# Designing a minibinder against a glycoside hydrolase family protein

The target is a glycoside hydrolase family protein from Gammaproteobacteria.

Target sequence: MANRKKLKQLIALHEGLKLTPYRCPSNKLTIGYGRNLEDNGILKSEADLMMANDIDAAEHELAANVPCYQSLCQVRKAVLIDMSYNMGWPTLSKFKRFFAALNDENYSEAAAEMLDSRWADQVKIRAVRLALMMDTGQWPEDL

Starting minibinder: MSFENISFKDFMTYILKKYEESDGDDEEEEELESFAKIAMGIRRGGGEEKYSKFAQKVIKKLNQ

Backbone model:
């Protein structure tokens, strides 16, 4: 393609940009620059980029709102990121006893609070795995 | 593997392995999740003997 930049501008002009799903004139679920999600979905490389961006966003939000975040080991940071990725910071921020335990560096109590939650009942084994990681500060051996 | 006085870490790791082996059996998976939550609750209360008895009972059941 002799001028890919001009082609991108032309397509963007014709299709427009929508960052949330919408219905095209043919009634297909569509997003972005006219990407038909129903028929085409997304590529793995696109999903990987979305996940990377969502991890970065979760971590930035945790760093801004959790005073002890920077002092946590890599594994315990990953636990918080996974939890925030899953439920969102507004929901996670309500875990007052969990964060009190974290601030006291009482990781066994923090893990207990994770399992003593409605979130744990909803996400089942995910909560068990994350609680073990919180308790031990170790990655699961099967990763 | 010896399960006398199994550590909390080793017990929870065992539960996670059994969960992976369950191959999507909803009843078995719910039971495993319950065992993990009960073990955490007992340990939180400081009941070392109660925890050890519970963990041994679960391992015996799952290894039959």
């Amino acid at each position: 393609m002799a001028n890919r930049k001009k082609l991108k501008q032309l397509i963007a002009l014709h299709e427009g940009l929508k960052l949330t799903p919408y219905r095209c004139p043919s009634n297909k679920l569509t997003i972005g620059y006219g990407r038909n999600l129903e028929d085409n979905g997304i590529l793995k490389s696109e999903a990987d980029l979305m996940m990377a961006n969502d991890i970065d966003a979760a971590e930035h939000e945790l760093a801004a709102n959790v005073p002890c975040y920077q002092s946590l080991c890599q594994v315990r940071k990953a636990v918080l990121i996974d939890m925030s990725y899953n439920m969102g910071w507004p929901t996670l921020s309500k875990f007052k006893r969990f964060f009190a335990a974290l601030n006291d560096e009482n990781y066994s109590e923090a893990a207990a609070e994770m399992l003593d939650s409605r979130w744990a009942d909803q996400v089942k084994i995910r909560a068990v795995r994350l609680a073990l990681m919180m308790d031990t500060g170790q990655w699961p051996e099967d990763l | 593997m010896s399960f006398e006085n199994i550590s909390f870490k080793d017990f929870m790791t065992y539960i996670l392995k059994k969960y992976e082996e369950s191959d999507g059996d909803d009843e078995e998976e719910e039971e495993l999740e319950s065992f993990a939550k009960i073990a955490m609750g007992i340990r939180r209360g400081g009941g070392e003997e109660k925890y050890s008895k519970f963990a041994q009972k679960v391992i015996k059941k799952l290894n039959q």

All structures and binding changes here are computed rather than measured, with each outcome reflecting how a structure prediction model rates that variant's interface.

1. What happens with M12F, which puts an aromatic ring on the binder's first helix? The design ranks better than the start and becomes the running best. M12 rests against target L132, while F12 keeps that contact and also reaches target L115 and V128, so the ring probably fills this hydrophobic patch more completely. Elsewhere, binder K9 gains contact with target L132, and binder E29 now lies against target K124 and hydrogen bonds to the backbone of I125.

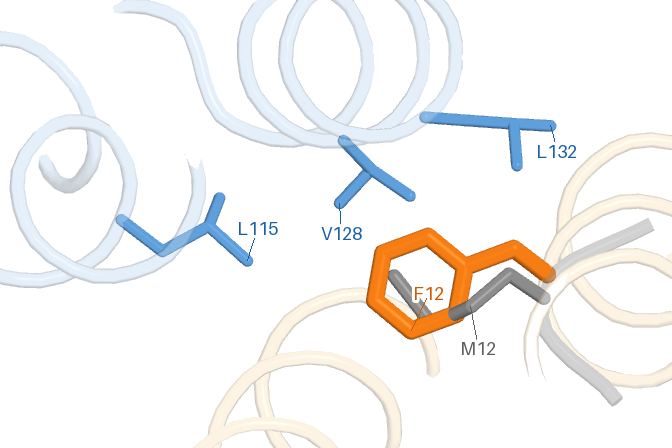
M12F beside target L115, V128 and L132, with the old side chain in gray, the new one in orange and target residues in blue. The close-ups each come from a single predicted structure, whose polar contacts are dashed; only those that persist from model to model count as bonds in the text.

2. On the binder's second helix, what does R44H do? It is predicted to diminish binding sharply. R44 forms salt bridges with target E109, E113 and D116 and leans on A112; with histidine there, the model cannot place the binder with confidence. Histidine is shorter and mostly uncharged at neutral pH, which likely makes it a poor partner for this acidic cluster.

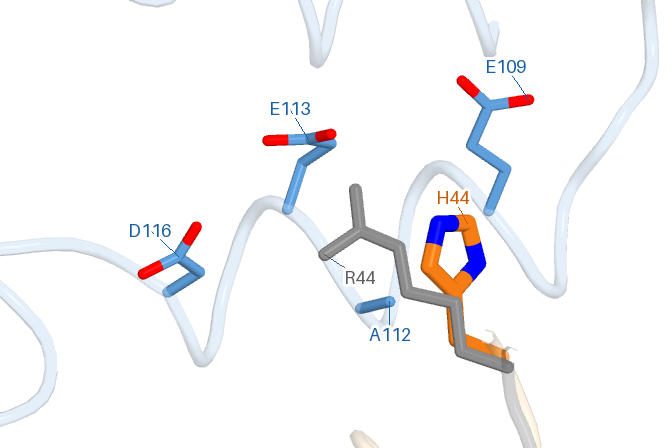
R44H with target E109, A112, E113 and D116.

3. E29D keeps the charge and shortens the side chain by one carbon: does that matter? The variant ranks far worse than the running best. E29, on the second helix, touches target K124 and I125 and hydrogen bonds to the I125 backbone. D29 makes no lasting contact, and neighboring binder E30 stops resting against target K124. Reach seems to count here, since the charge alone does not preserve the arrangement.

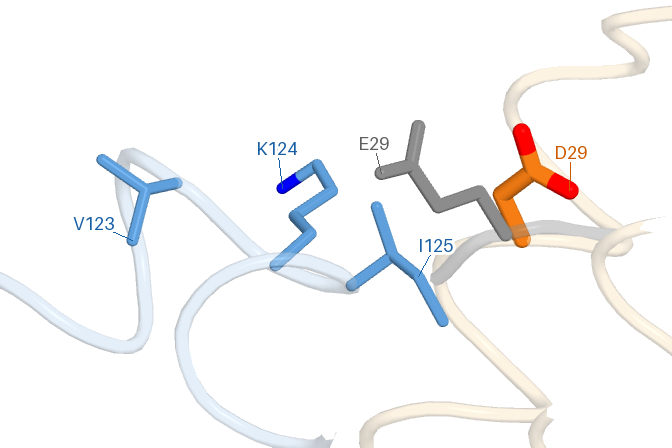
E29D with target V123, K124 and I125.

4. How does the design respond when K9G removes a side chain from the first helix? It is predicted to bind more weakly. K9 lies along target L132 and T136 and hydrogen bonds to Q138, whereas glycine only grazes L132. The missing contacts are a plausible cause, and glycine's tendency to loosen a helix may add to the cost.

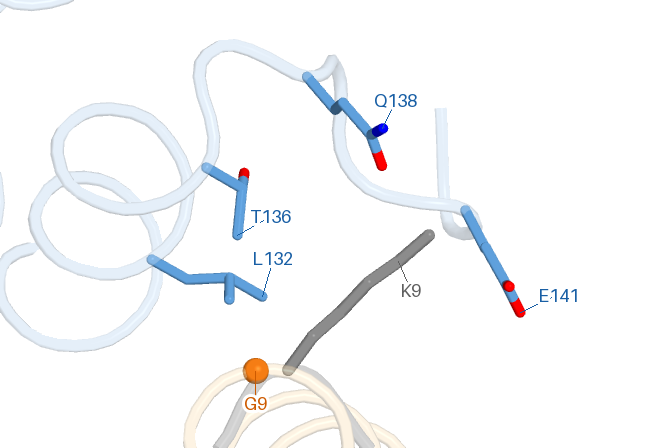
K9G with target L132, T136, Q138 and E141.

5. What follows from reversing a charge on the second helix with E33R? The result is far inferior by the score. E33 touches target K124 and V128 but sits near the like charge of D121. R33 keeps those contacts and forms a salt bridge with D121, which looks attractive in isolation. However, binder E29 loses its hold on target K124 and I125, including the backbone hydrogen bond. That loss, perhaps together with a positive charge placed beside target K124, may outweigh the new pairing.

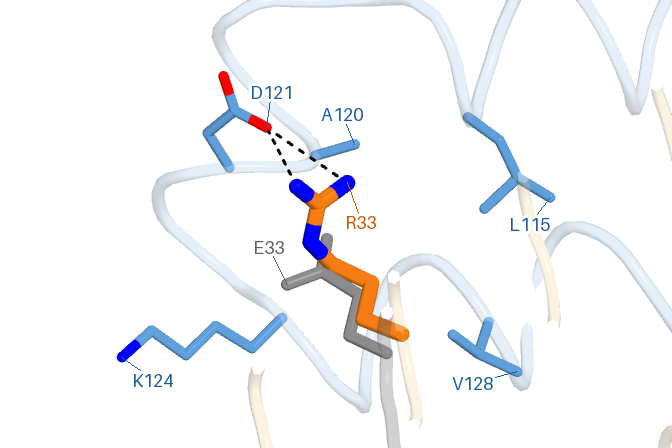
E33R with target L115, A120, D121, K124 and V128.

6. What does the much larger side chain of I15W bring to the first helix? By the model, this design is far less likely to bind. I15 has no consistent contact with the target, and the tryptophan variant yields no reliable binding arrangement. The contacts do not explain the result, although the bulky ring might disturb how the binder's own helices fit together.

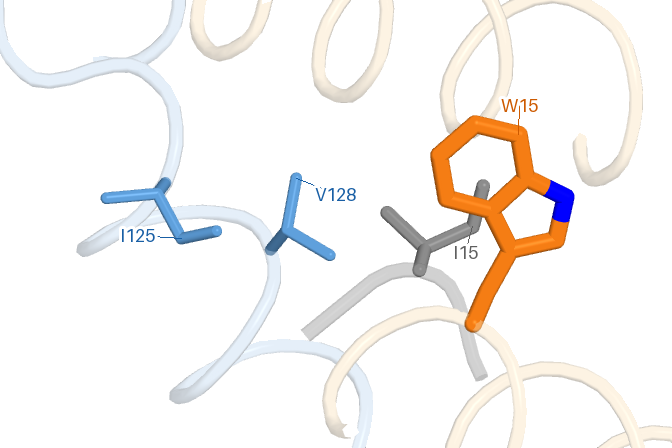
I15W with target I125 and V128.

7. How does K37E, a switch from positive to negative on the second helix, fare? It ranks far worse. K37 makes a salt bridge with target D121 and rests against L115, and after the substitution the binder's position becomes uncertain. A likely reason is that glutamate replaces an attraction to D121 with a repulsion.

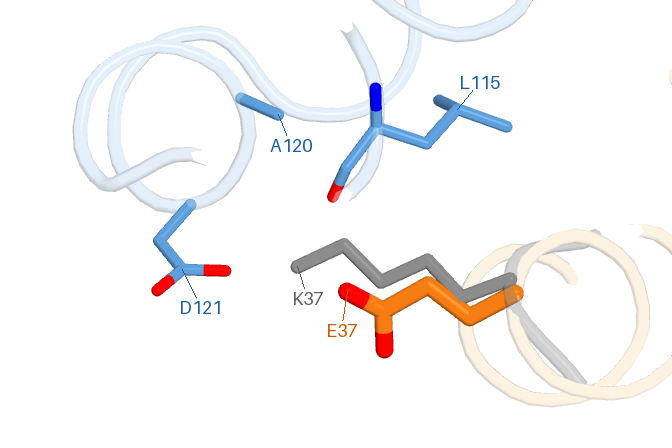
K37E with target L115, A120 and D121.

8. What if L16R places a long, charged side chain on the first helix? Predicted binding is greatly diminished. L16 nestles against target V128 and R129, while the arginine variant has no dependable placement on the target. Arginine would bring a positive charge up to a hydrophobic valine and another arginine, and probably suits neither.

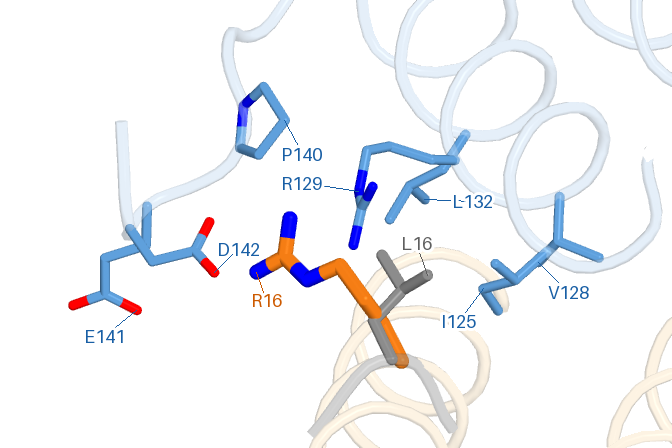
L16R with nearby target residues, including I125, V128, R129, L132 and D142.

9. Back at binder position 37, can K37M stand in for lysine with a similar shape and no charge? The variant is predicted to bind much more weakly than the running best. Methionine preserves the contact with target L115 but cannot form the salt bridge to D121. This suggests that lysine's charged tip is the valuable part, and that merely avoiding repulsion is not enough.

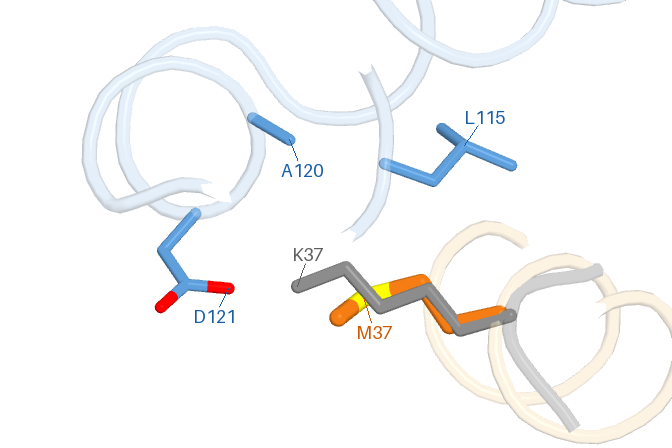
K37M with target L115, A120 and D121.

10. What comes of E30A, which trims a glutamate on the second helix to a methyl group? It is inferior by the score. E30 lies against target K124 and forms a salt bridge with it, while alanine has no persistent contact. Binder E29 also loses its contacts with target K124 and I125. Taken with step 3, this suggests that the neighboring glutamates support each other, since changing either disturbs the other.

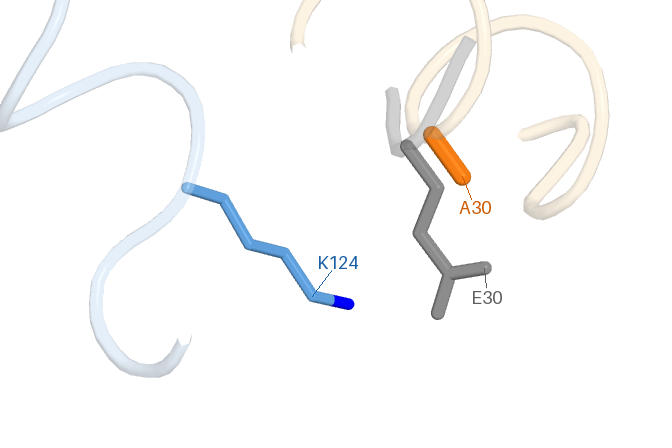
E30A with target K124.

11. Does a branched hydrophobic side chain, as in K37L, suit position 37? This design is much less likely to bind, by the model. Where lysine engages target L115 and D121, the leucine variant gives no trustworthy complex to inspect. Glutamate, methionine and leucine all lack the positive charge that pairs with D121, which is the simplest reading of their shared outcome.

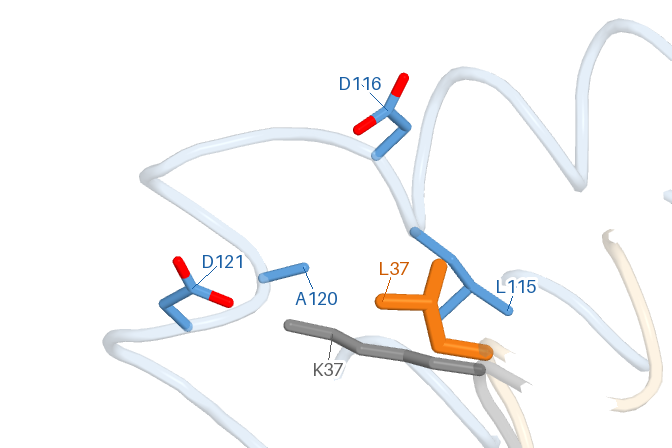
K37L with target L115, D116, A120 and D121.

12. And an aromatic ring at binder position 16, through L16Y? It ranks far worse than the running best. Leucine's fit against target V128 and R129 gives way to a complex the model cannot settle. Because tyrosine is neutral, charge cannot account for both this result and that of L16R. Both replacements are larger and more polar than leucine, so the site seems to prefer a compact hydrophobic group.

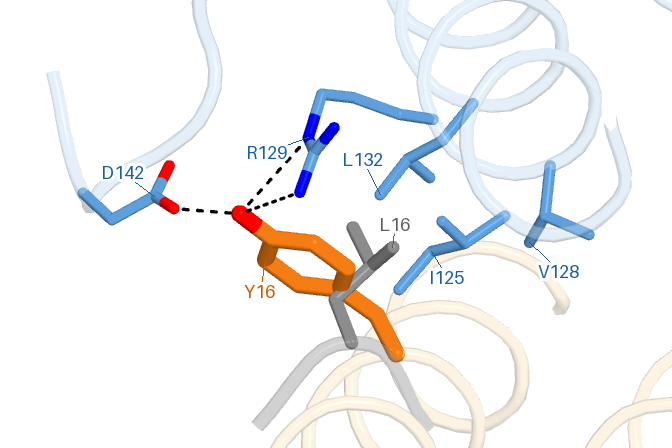
L16Y with target I125, V128, R129, L132 and D142.

13. With F12L, how does leucine compare with the ring introduced in step 1? The substitution is predicted to diminish binding, so F12 stays. L12 still meets target V128 and L132 but no longer reaches L115. Methionine does not reach L115 either, which supports the idea that phenylalanine's advantage comes from spanning the whole patch.

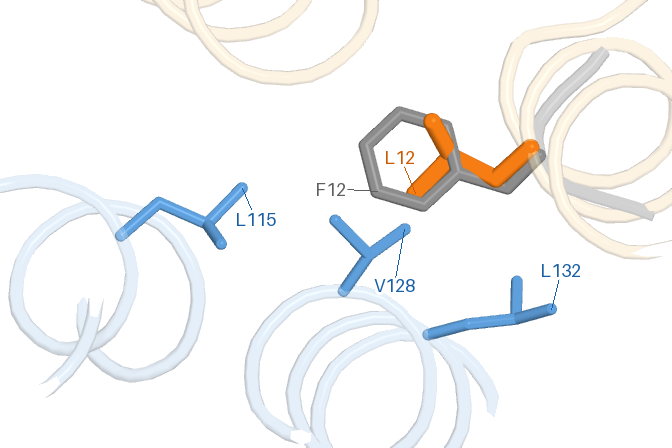
F12L with target L115, V128 and L132.

14. What is the effect of M40N, which puts a small polar amide on the second helix? The design is predicted to bind far more weakly. M40 covers target A111, A112 and L115. N40 still touches A112 and L115 and adds a hydrogen bond to the A112 backbone, but gives up A111. Binder K37 trades its packing against target L115 for a hydrogen bond to that residue's backbone, and binder R43 loses its salt bridge to target D135. The new hydrogen bonds apparently cannot repay the lost hydrophobic cover and charge pairing.

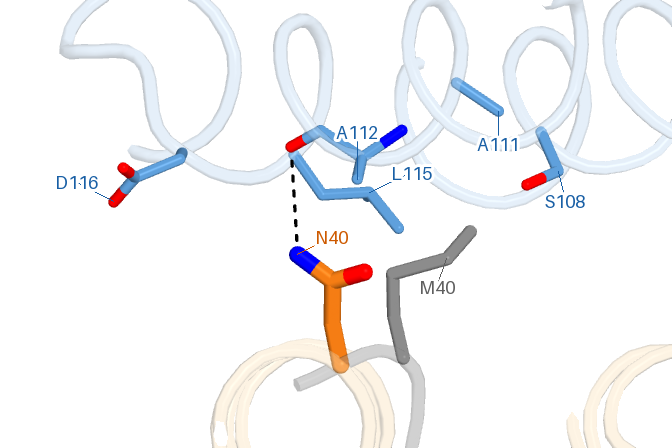
M40N with target S108, A111, A112, L115 and D116.

15. F8Y adds only a hydroxyl to a ring on the first helix: what difference does it make? By the score, the variant is far inferior. F8 sits against target D135, whereas Y8 keeps no regular contact with the target. The hydroxyl may demand room or water that the ring's original position cannot offer, though the lost contact alone hardly explains so large a drop.

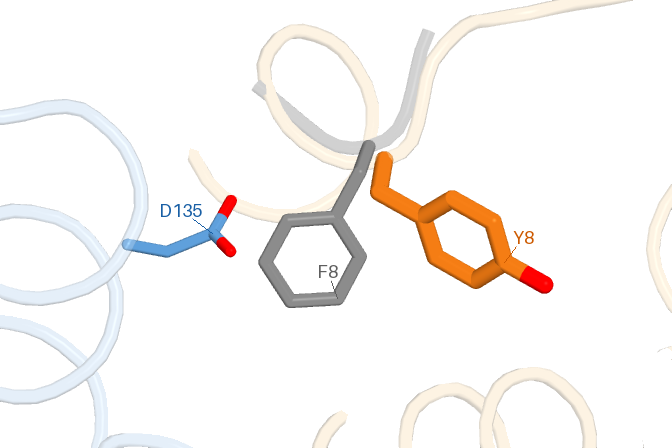
F8Y with target D135.

16. Returning to binder position 33, what does E33Y do? It is predicted to boost binding, and the design carrying M12F+E33Y becomes the running best. Tyrosine removes the negative charge near target D121, lies against A120, D121 and K124, and hydrogen bonds to the backbone of A120 and D121 as well as the D121 side chain. Position 33 no longer touches target V128, and binder K37 no longer touches target L115. Unlike arginine in step 5, tyrosine leaves binder E29's contacts intact, so it probably helps by engaging D121 without unsettling that nearby anchor.

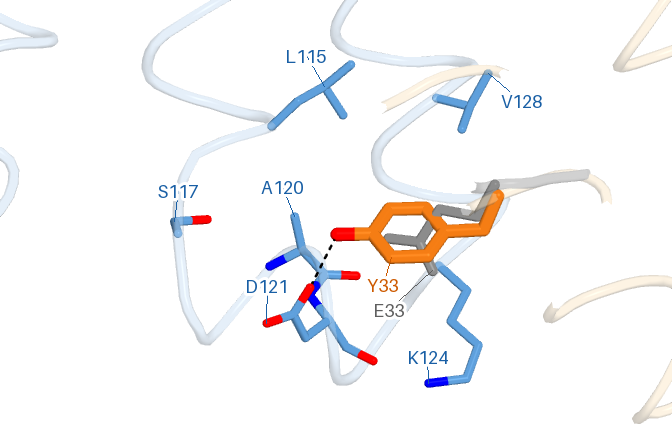
E33Y with target L115, S117, A120, D121, K124 and V128.

17. One turn along the second helix, what happens when A36M lengthens a small side chain? The variant ranks far worse than the new running best, and alanine is retained. Both residues touch target V128, so methionine finds no new partner. Elsewhere, binder L16 gains contact with target I125, binder Y33 meets target V128, and binder E20 forms a salt bridge with target R129. Yet binder E29 loses its contacts with target K124 and I125, including the backbone hydrogen bond. The added bulk plausibly shifts how the binder sits, at a cost that the gains do not cover.

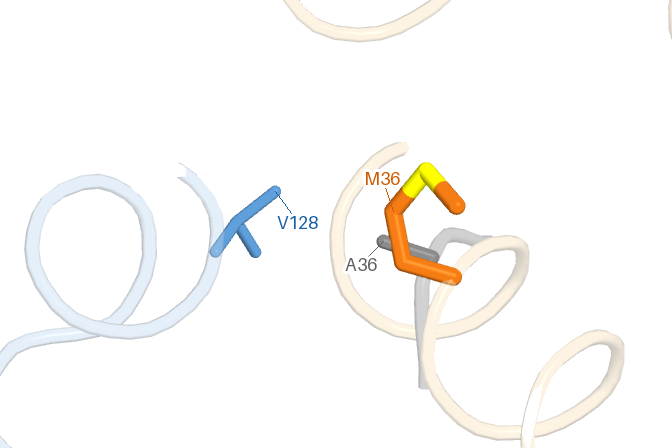
A36M with target V128.

The best design overall is M12F+E33Y, which ranks far better than the start and has a confidently predicted interface.

Final sequence: MSFENISFKDFFTYILKKYEESDGDDEEEEELYSFAKIAMGIRRGGGEEKYSKFAQKVIKKLNQ

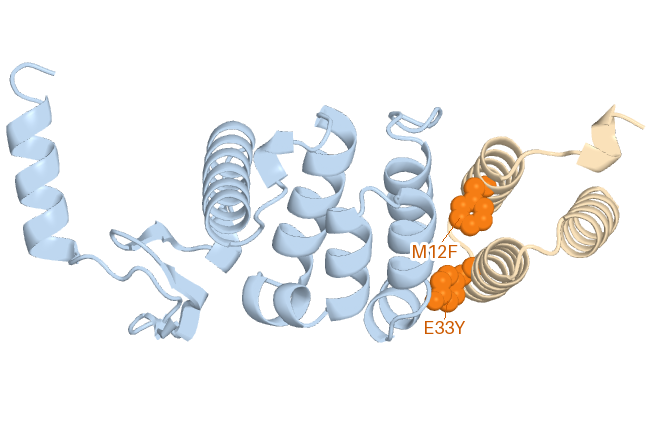
The whole final complex, with the target in pale blue, the binder in pale orange and the substituted binder side chains F12 and Y33 as orange spheres.

What, then, does this target want from a binder? The predictions favor a hydrophobic center with carefully sized side chains. Phenylalanine at binder position 12 spans target L115, V128 and L132, leucine at 16 meets V128 and R129, a small alanine at 36 faces V128, and methionine at 40 covers A111, A112 and L115. Alongside them, binder F8 rests on target D135, and binder Y19, which no step tests, rests on target I125.

Around that center, the predictions favor long polar side chains matched to their partners. Binder K37 pairs with target D121, binder R44 with target E109, E113 and D116, and the untested binder R43 with target D135. Binder K9 reaches target Q138, while the glutamates at binder positions 29 and 30 together hold target K124 and the I125 backbone. At binder position 33, a tyrosine that both packs and hydrogen bonds at target A120 and D121 is preferred to glutamate or arginine.

The predictions disfavor removing the positive charge at binder positions 37 and 44, shortening the side chains at 9, 29 and 30, adding bulk at 15, 16 and 36, giving up the ring at 12, and introducing a hydroxyl at 8 or a short amide at 40. A new salt bridge or hydrogen bond is best judged together with what changes around it, because several variants that gain one also lose existing contacts and rank far worse.